Biochemist: The target is constitutive ornithine decarboxylase from Pseudomonadota, possibly just one domain: MDHLVDMLVQFERYVEADAPLSEVLPTVYRKNQQRYAGYTLRQLCQEMHDLYVSFDVKQLQKEMFRQDHFPRVMMNPQDANVEFIRDNVELVPIAQAAGRIAAEGALPYPPGVLCVVPGEVWGGAVQRYFLALEEGINRLPGFSPELQGVYIEKKDHGWKRIFGYMIKP

The starting binder is a nanobody: EVQLVESGGGVVQPGGSLRLSCAASGFTSGILVSYWYRQAAGIERELIASIRSDGATGYVDSVKGRFTISRDNSENTMYLQMNSLRAEDTGLYYCATYYFVNGKFGFVWGQGTLVTVSS

Folding the sequences together gives this model.
């Protein structure tokens, strides 16, 4: 509790001081110097915010995490898990996943809450949320979310895409 | 290793109530979604209720308004409160949990508890 409060106070002080990114996040800066040359923490936070707004991420999260959510299940989660264990699945770009049955849960950090359960159909707000994450992974190197049940692969010219396992038709 | 143990099944008259429990052991972190399924004789197991780690709940139409899924603050035990029970609610009730531990997703079932609704 007290340690977390101290970390948040230090972050706030860095933003108020317009601290250089090279000072606040030196490892990320060194690995991505051309991308972040001359950046401050404030400028980075503004870019992240602008990306968030451009995808309407607050609305997507509201739709994904409704309190009365019941999975739109095309396949019982047990059966989907059995199909996954039996390798009756294929790896599909999330951009092309609409209408496909998820073989694995999809768990991004943040927020650390399951976005898709096995047997559920990909699409809608969840698909668009992961496309926003994909955009962030490409535009903000060094700040990729931790992803479980979905996977990042490089394509032409280093562009990264998010993939998930889907039950074979 | 996660294990689930259901309890609270029994015989009840139509219109009565039962409260089922599902106790998890082995660990309580990494639980992502917990479920109640039911299985009537000669029918495949059907998902009837779910509760996500963020507290979001869901129900099939046939139980909505009569059944309530919940979890205690420790997240060690899940419950199903069943009110206004009907003969068609008779069956084996299973809890199940989808979890993420040691870099792997997993799915585990309990053994089932029998609910009989008869006059």
């Amino acid at each position: 509790m007290d340690h977390l409060v101290d970390m948040l106070v230090q972050f706030e002080r860095y933003v108020e001081a317009d601290a250089p990114l090279s000072e606040v996040l030196p490892t990320v800066y060194r690995k991505n110097q051309q991308r972040y040359a001359g950046y401050t923490l404030r400028q980075l936070c503004q870019e992240m915010h602008d990306l968030y707004v451009s995808f309407d991420v607050k609305q997507l999260q509201k739709e994904m995490f409704r309190q009365d959510h019941f999975p739109r299940v095309m396949m019982n989660p047990q059966d989907a898990n059995v199909e996954f264990i039996r390798d009756n699945v294929e790896l599909v770009p999330i951009a092309q996943a609409a209408g496909r049955i998820a073989a694995e849960g999809a768990l991004p950090y943040p927020p650390g809450v399951l976005c898709v359960v096995p047997g559920e159909v990909w699409g809608g707000a969840v698909q668009r949320y992961f496309l926003a994450l994909e955009e962030g992974i490409n535009r903000l190197p060094g700040f990729s979310p931790e992803l479980q049940g979905v996977y990042i692969e490089k394509k032409d010219h280093g562009w990264k895409r998010i993939f998930g396992y889907m039950i074979k038709p | 290793e996660v294990q689930l143990v259901e309890s609270g099944g029994g015989v009840v008259q139509p219109g009565g109530s039962l409260r089922l429990s599902c106790a998890a052991s082995g660990f309580t972190s990494g639980i992502l979604v917990s479920y109640w399924y039911r299985q009537a004789a000669g029918i495949e197991r059907e998902l009837i209720a779910s509760i996500r780690s963020d507290g979001a709940t869901g129900y099939v139409d046939s139980v909505k308004g009569r059944f309530t899924i919940s979890r205690d603050n420790s997240e060690n035990t899940m419950y199903l409160q069943m009110n206004s029970l009907r003969a068609e609610d008779t069956g084996l009730y299973y809890c199940a949990t989808y979890y993420f531990v040691n870099g792997k997703f997993g799915f585990v079932w309990g053994q089932g508890t029998l609910v009989t609704v008869s006059s």

How does it sit, numbering each chain sequentially rather than by an antibody scheme?

Structural biologist: Its CDR2 pairs backbone to backbone with the target loop at Q67 and H69. CDR1 and CDR3 cover target L107, L114 and P77, while the framework meets target F70, N76 and Q78. All structures and binding outcomes here are computed, with no measurements behind them.

Biochemist: The first trial is D54F, replacing an aspartate that rests against target V113. Does binding survive intact?

Structural biologist: Yes, and it is predicted to improve, making this the current lead. The ring touches target F65 as well as V113, and hydrogen bonds to target H69 appear nearby. This hydrophobic patch probably prefers phenylalanine to a charge.

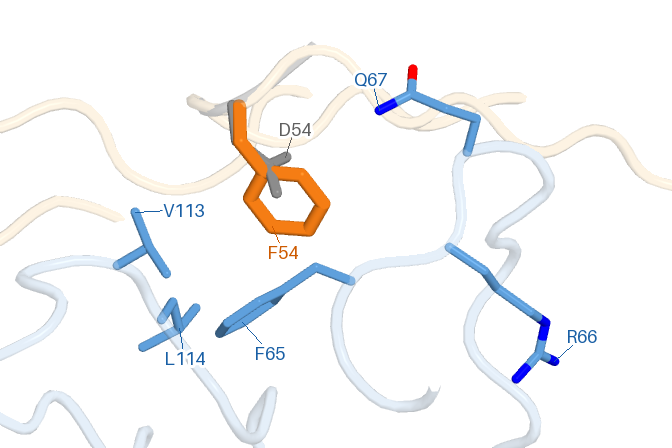
D54F near target F65, Q67 and V113, with the old side chain gray, the new one orange and target residues blue. Each close-up shows one of several predicted models, with close polar atoms joined by dashes; some don't hold up in repeat predictions, and the text doesn't count them.

Biochemist: Binder T57 pairs with the backbone of target Q67 and H69, and binder Y98 hydrogen-bonds to target G105. Following T57S and Y98L, how does binding compare?

Structural biologist: It is predicted to be far worse, with no reliable pose. Leucine may fill the ring's space poorly, but the mutations aren't separated.

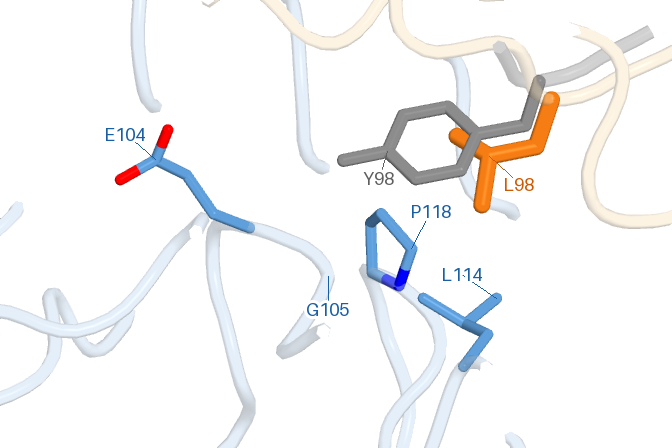
Y98L near target G105, L114 and P118.

Biochemist: In CDR1, Y35 leans on target P77. Is Y35L predicted to be the better binder?

Structural biologist: No, worse, and its placement is uncertain. Ring packing against proline may help this particular design.

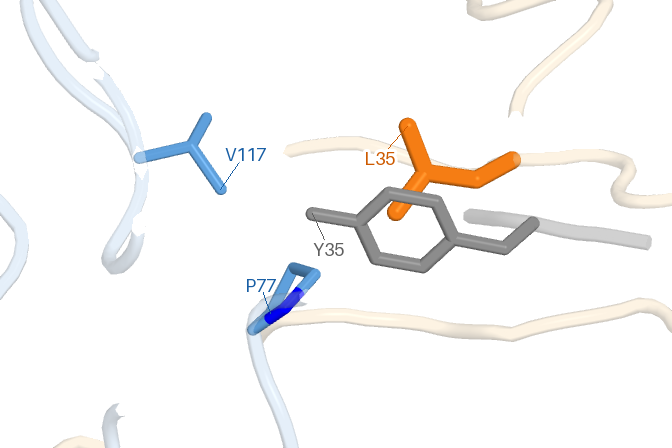
Y35L near target P77 and V117.

Biochemist: Binder Y59 grazes target F70, and binder F107 contacts target Q78. Assume Y59L and F107Q are introduced. Is binding predicted to drop?

Structural biologist: Yes. The glutamine reaches target P77 and bonds to the Q78 backbone, but binder R52 and G58 lose hydrogen bonds to target H69, which may offset that gain.

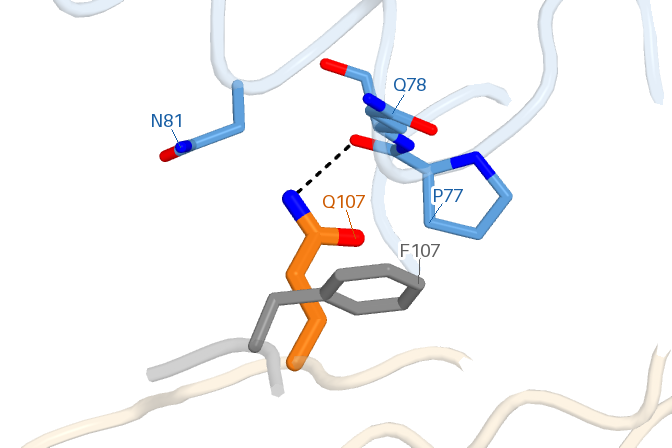
F107Q near target P77, Q78 and N81.

Biochemist: Binder S50 skims target H69 to P71, binder F54 covers target F65 and V113, and binder F105 lies against target G105, L107, Q148 and G149. Where does S50I with F54T and F105K stand?

Structural biologist: About level in predicted binding, so the current lead stays. Isoleucine meets target F70 and P71, threonine loses target F65, and lysine trades ring packing for a salt bridge to target E104. Gains and losses may cancel.

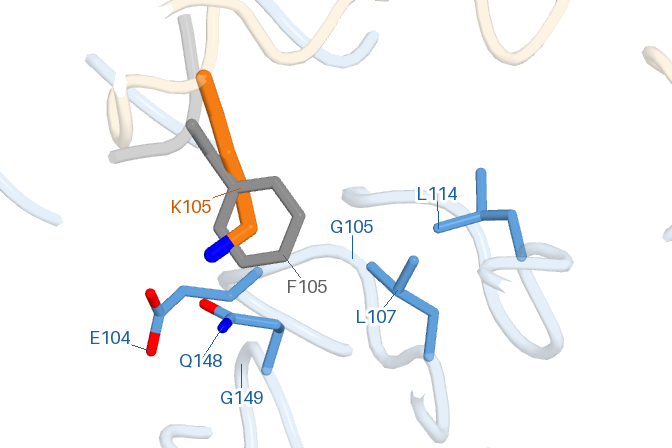
F105K near target E104, L107 and Q148.

Biochemist: In CDR1, S29 has no stable contact, L32 touches target L107 and L114, and Y35 meets target P77. Does binding survive S29D, L32Y and Y35L?

Structural biologist: Yes, with a large predicted improvement, and all three carry forward. None of the new side chains holds a contact. Instead, binder I31 reaches target L107 and L114, and binder V33 reaches L114 too, suggesting that the loop resettles. Y35L, unfavorable alone, is tolerated in this company.

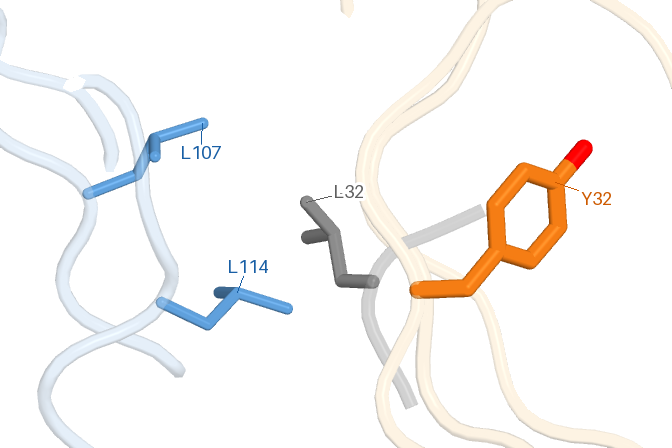
L32Y near target L107 and L114.

Biochemist: Binder Y98 bonds to target G105, binder Y99 brushes target L114, and binder F107 covers target P77 and Q78. How does the design compare after Y98F, Y99N and F107T?

Structural biologist: It is predicted to bind far worse, without a dependable pose. Removing two CDR3 rings may cost both packing and loop support.

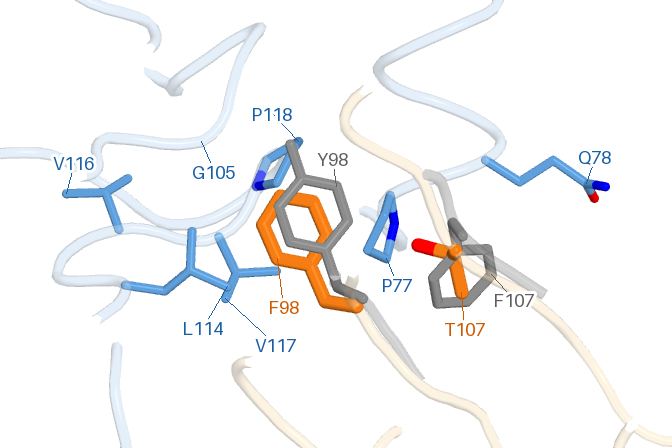
Y98F and F107T overlaid on the earlier pose, near target P77, Q78 and G105.

Biochemist: Binder R52 now forms a salt bridge with target E120, while binder V101 has no lasting contact. Is R52N with V101R predicted to be better?

Structural biologist: No, far worse, with no clear placement. Asparagine is short and neutral, so losing the charge pair is a plausible cause, though V101R may contribute.

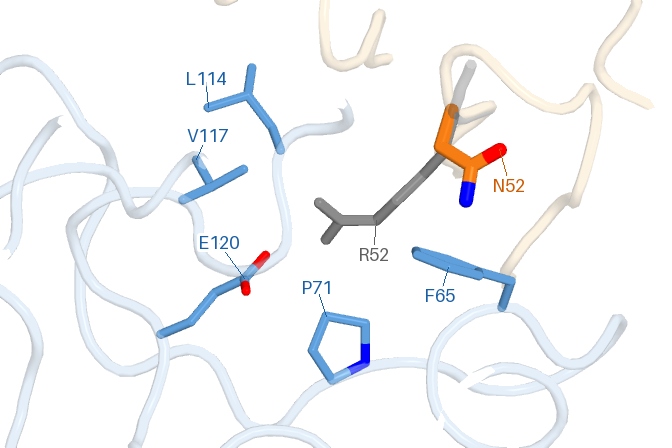
R52N overlaid on the earlier pose, near target F65, L114 and E120.

Biochemist: Binder G55 makes a backbone hydrogen bond to target Q67, and binder Y98 bonds to target G105. With G55Q and Y98F, is binding predicted to drop?

Structural biologist: No, it's predicted to rise, giving a new current lead. The Q67 bond persists, and binder A56 gains target F65. Phenylalanine loses the G105 bond and target P77 but retains the other packing, so the hydroxyl seems dispensable. The contacts don't clearly explain the gain.

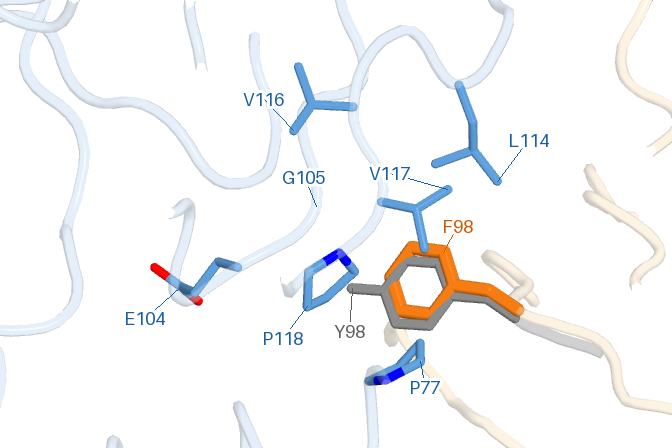
Y98F near target P77, G105, L114 and P118.

Biochemist: Binder S53 and F54 share target V113, and binder F100 rests on target L107 and Q148. Where do S53I, F54L and F100Q leave the design?

Structural biologist: Far behind the current lead in predicted binding, with no trustworthy pose. Two separate patches lose a ring, probably weakening hydrophobic packing.

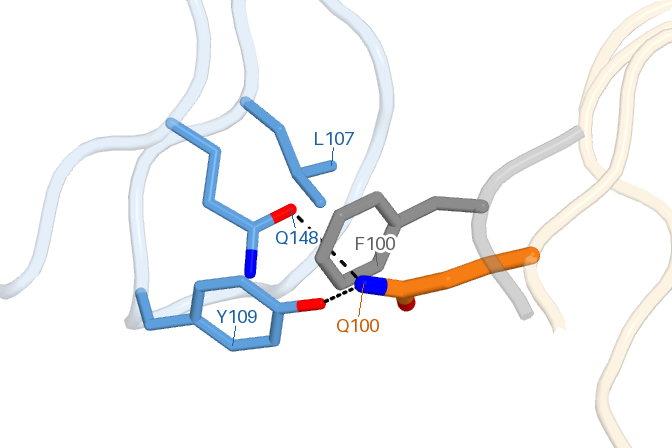
F100Q near target L107, Y109 and Q148.

Biochemist: Binder F54 covers target F65 and V113, while binder G58 and Y59 lightly touch target F70. Does binding survive F54Y, G58D and Y59E?

Structural biologist: No, it is predicted to weaken sharply, and the pose is unresolved. Adjacent acids may be unwelcome near target D68 and F70, though the added hydroxyl could also matter.

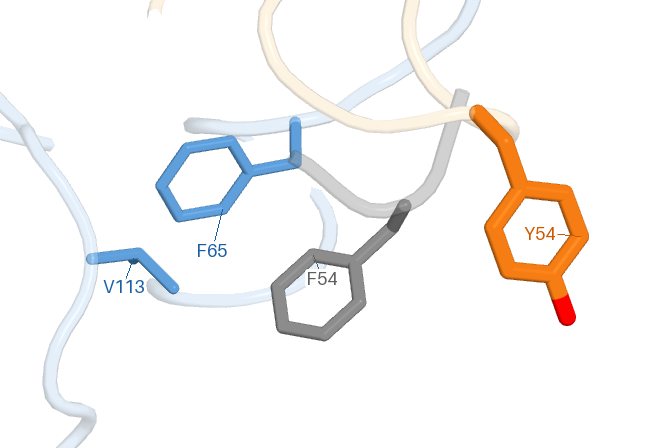
F54Y overlaid on the earlier pose, near target F65 and V113.

Biochemist: Binder R52, S53 and A56 contact target E120, V113 and F65, respectively. Following R52K, S53Y and A56Y, how does binding compare?

Structural biologist: The prediction is far worse, with no convincing placement. Lysine keeps the charge but has less reach, and two added tyrosines may crowd CDR2.

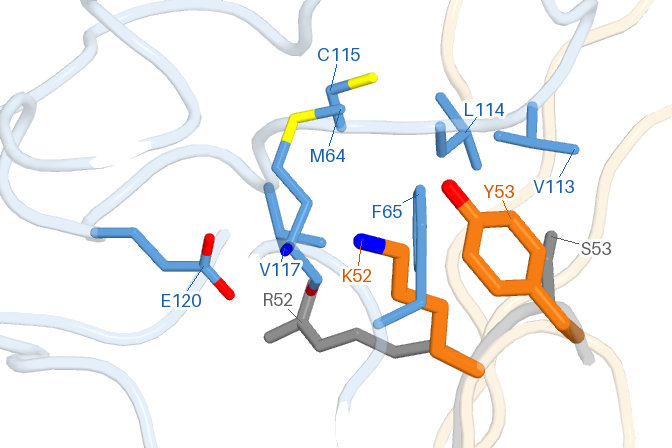
S53Y and R52K overlaid on the earlier pose, near target F65, V113 and E120.

Biochemist: Binder I31 nestles among target L107, V113 and L114, and binder Y59 grazes target F70. Is I31T with Y59K predicted to be better?

Structural biologist: No, far worse. Threonine only skims its patch, and lysine brushes target Q67. The pose shifts, separating binder L47 from target F70 and breaking binder Q55's bond to Q67. A smaller, more polar residue probably anchors CDR1 poorly, although I31T isn't isolated.

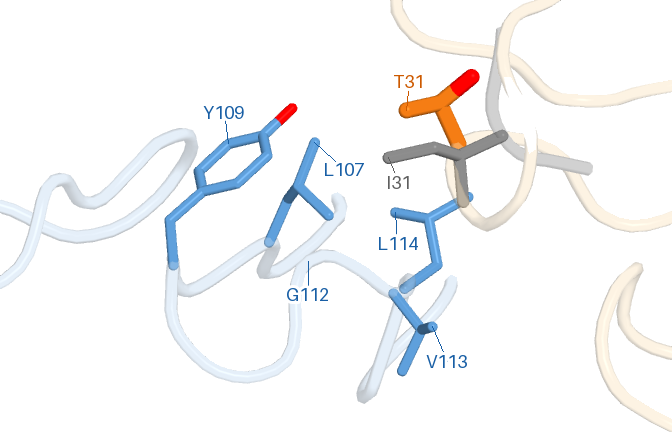
I31T near target L107, V113 and L114.

Biochemist: Suppose F100L alone replaces the ring against target L107 and Q148. Is binding predicted to drop?

Structural biologist: Yes, steeply. Leucine touches the same residues, but binder F105 loses target L107. The ring may both cover more surface and position its neighbor, so hydrophobicity alone seems insufficient.

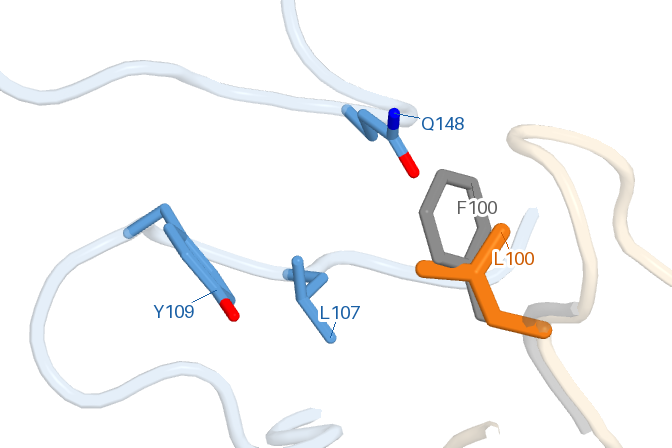
F100L near target L107, Y109 and Q148.

Biochemist: Binder F54 meets target F65 and V113, binder T57 bonds to target Q67 and D68, and binder F98 sits among target G105, L114, V117 and P118. Where does F54V with T57N and F98N stand?

Structural biologist: Far behind in the prediction, with no reliable pose. A small polar residue probably suits the hydrophobic site around binder position 98 badly, and the CDR2 mutations may add to the cost.

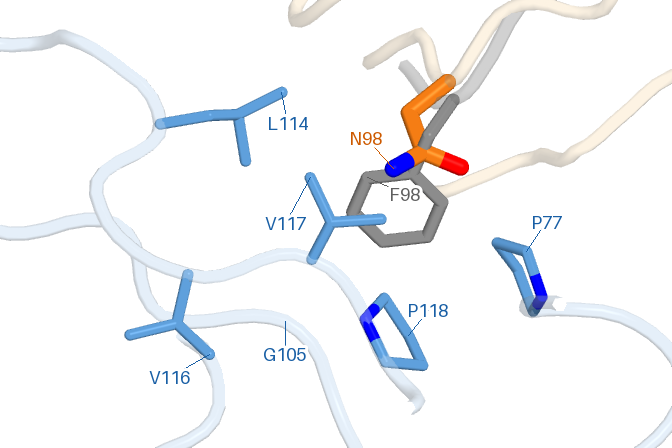
F98N overlaid on the earlier pose, near target G105, L114, V117 and P118.

Biochemist: Binder I31 contacts target L107, V113 and L114, binder Y99 brushes that same L114, and binder F107 covers target P77 and Q78. Does binding survive I31Y, Y99H and F107L?

Structural biologist: No, predicted binding weakens greatly. The tyrosine rests only on target G112, histidine holds no contact, and leucine loses target P77. The framework also releases target N76. Tyrosine may be too bulky for the isoleucine's niche.

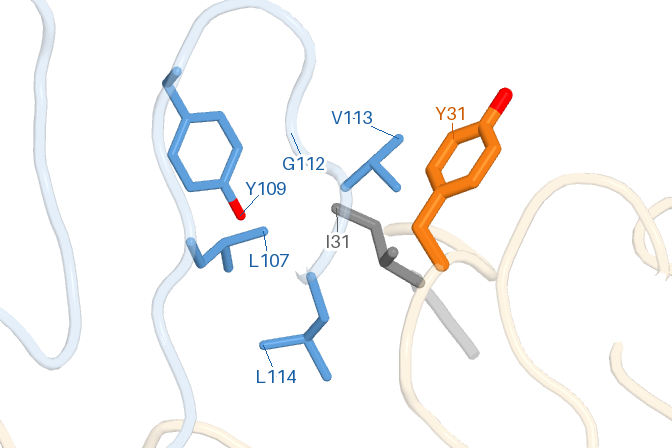
I31Y near target L107, G112, V113 and L114.

Biochemist: Binder Q55 bonds to target Q67, binder Y59 skims target F70, and binder F98 lies against target G105, L114, V117 and P118. Following Q55D, Y59F and F98Y, how does binding compare?

Structural biologist: It is predicted to be better, and all three are kept. Aspartate preserves the backbone bond, and phenylalanine stays peripheral. Tyrosine regains target P77 and the bond to the G105 backbone, while binder I31 adds target Y109. These contacts may help, but no single mutation can take the credit.

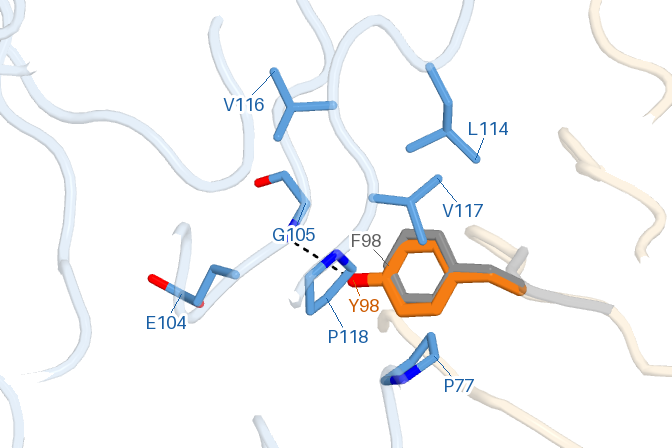
F98Y near target P77, G105, L114 and P118.

Biochemist: Which design is best overall?

Structural biologist: That one, predicted to bind far better than the start, with a confidently modelled interface. It carries S29D, L32Y, Y35L, D54F, G55D and Y59F: EVQLVESGGGVVQPGGSLRLSCAASGFTDGIYVSLWYRQAAGIERELIASIRSFDATGFVDSVKGRFTISRDNSENTMYLQMNSLRAEDTGLYYCATYYFVNGKFGFVWGQGTLVTVSS

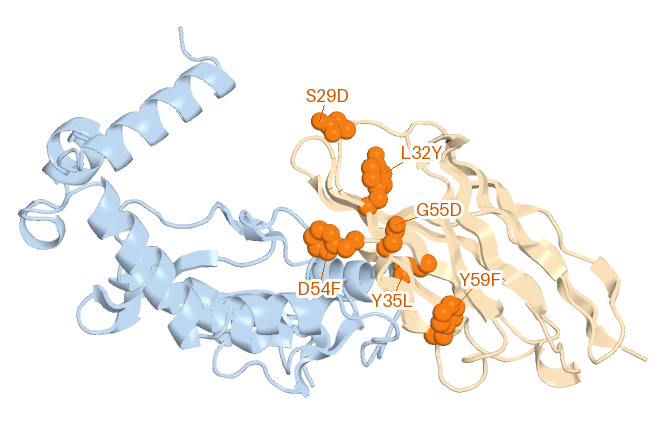
The final complex, with the target pale blue, the binder pale orange and side chains that differ from the start as orange spheres.

Biochemist: So what does this target want from a binder?

Structural biologist: The predictions favor well-fitted hydrophobic cover over target L107, V113 and L114. On the binder, that means aliphatic I31 and V33, either tyrosine or phenylalanine at 98, and phenylalanine at 54 and 100, the two choices backed most directly by single mutations.

They also favor keeping binder R52 opposite target E120, binder T57 hydrogen-bonded to the target's Q67 loop, and binder F107 over target P77 and Q78. Binder position 55 bonds through its backbone and accepts glycine, glutamine or aspartate, while lysine at 105 is tolerated in one combination.

They argue against shrinking binder F100. More tentatively, since those mutations come in groups, they disfavor removing the rings at binder 98 or 107, replacing R52, putting polar or bulky residues at 31, crowding 53 and 56, or adding charge at 58 and 59.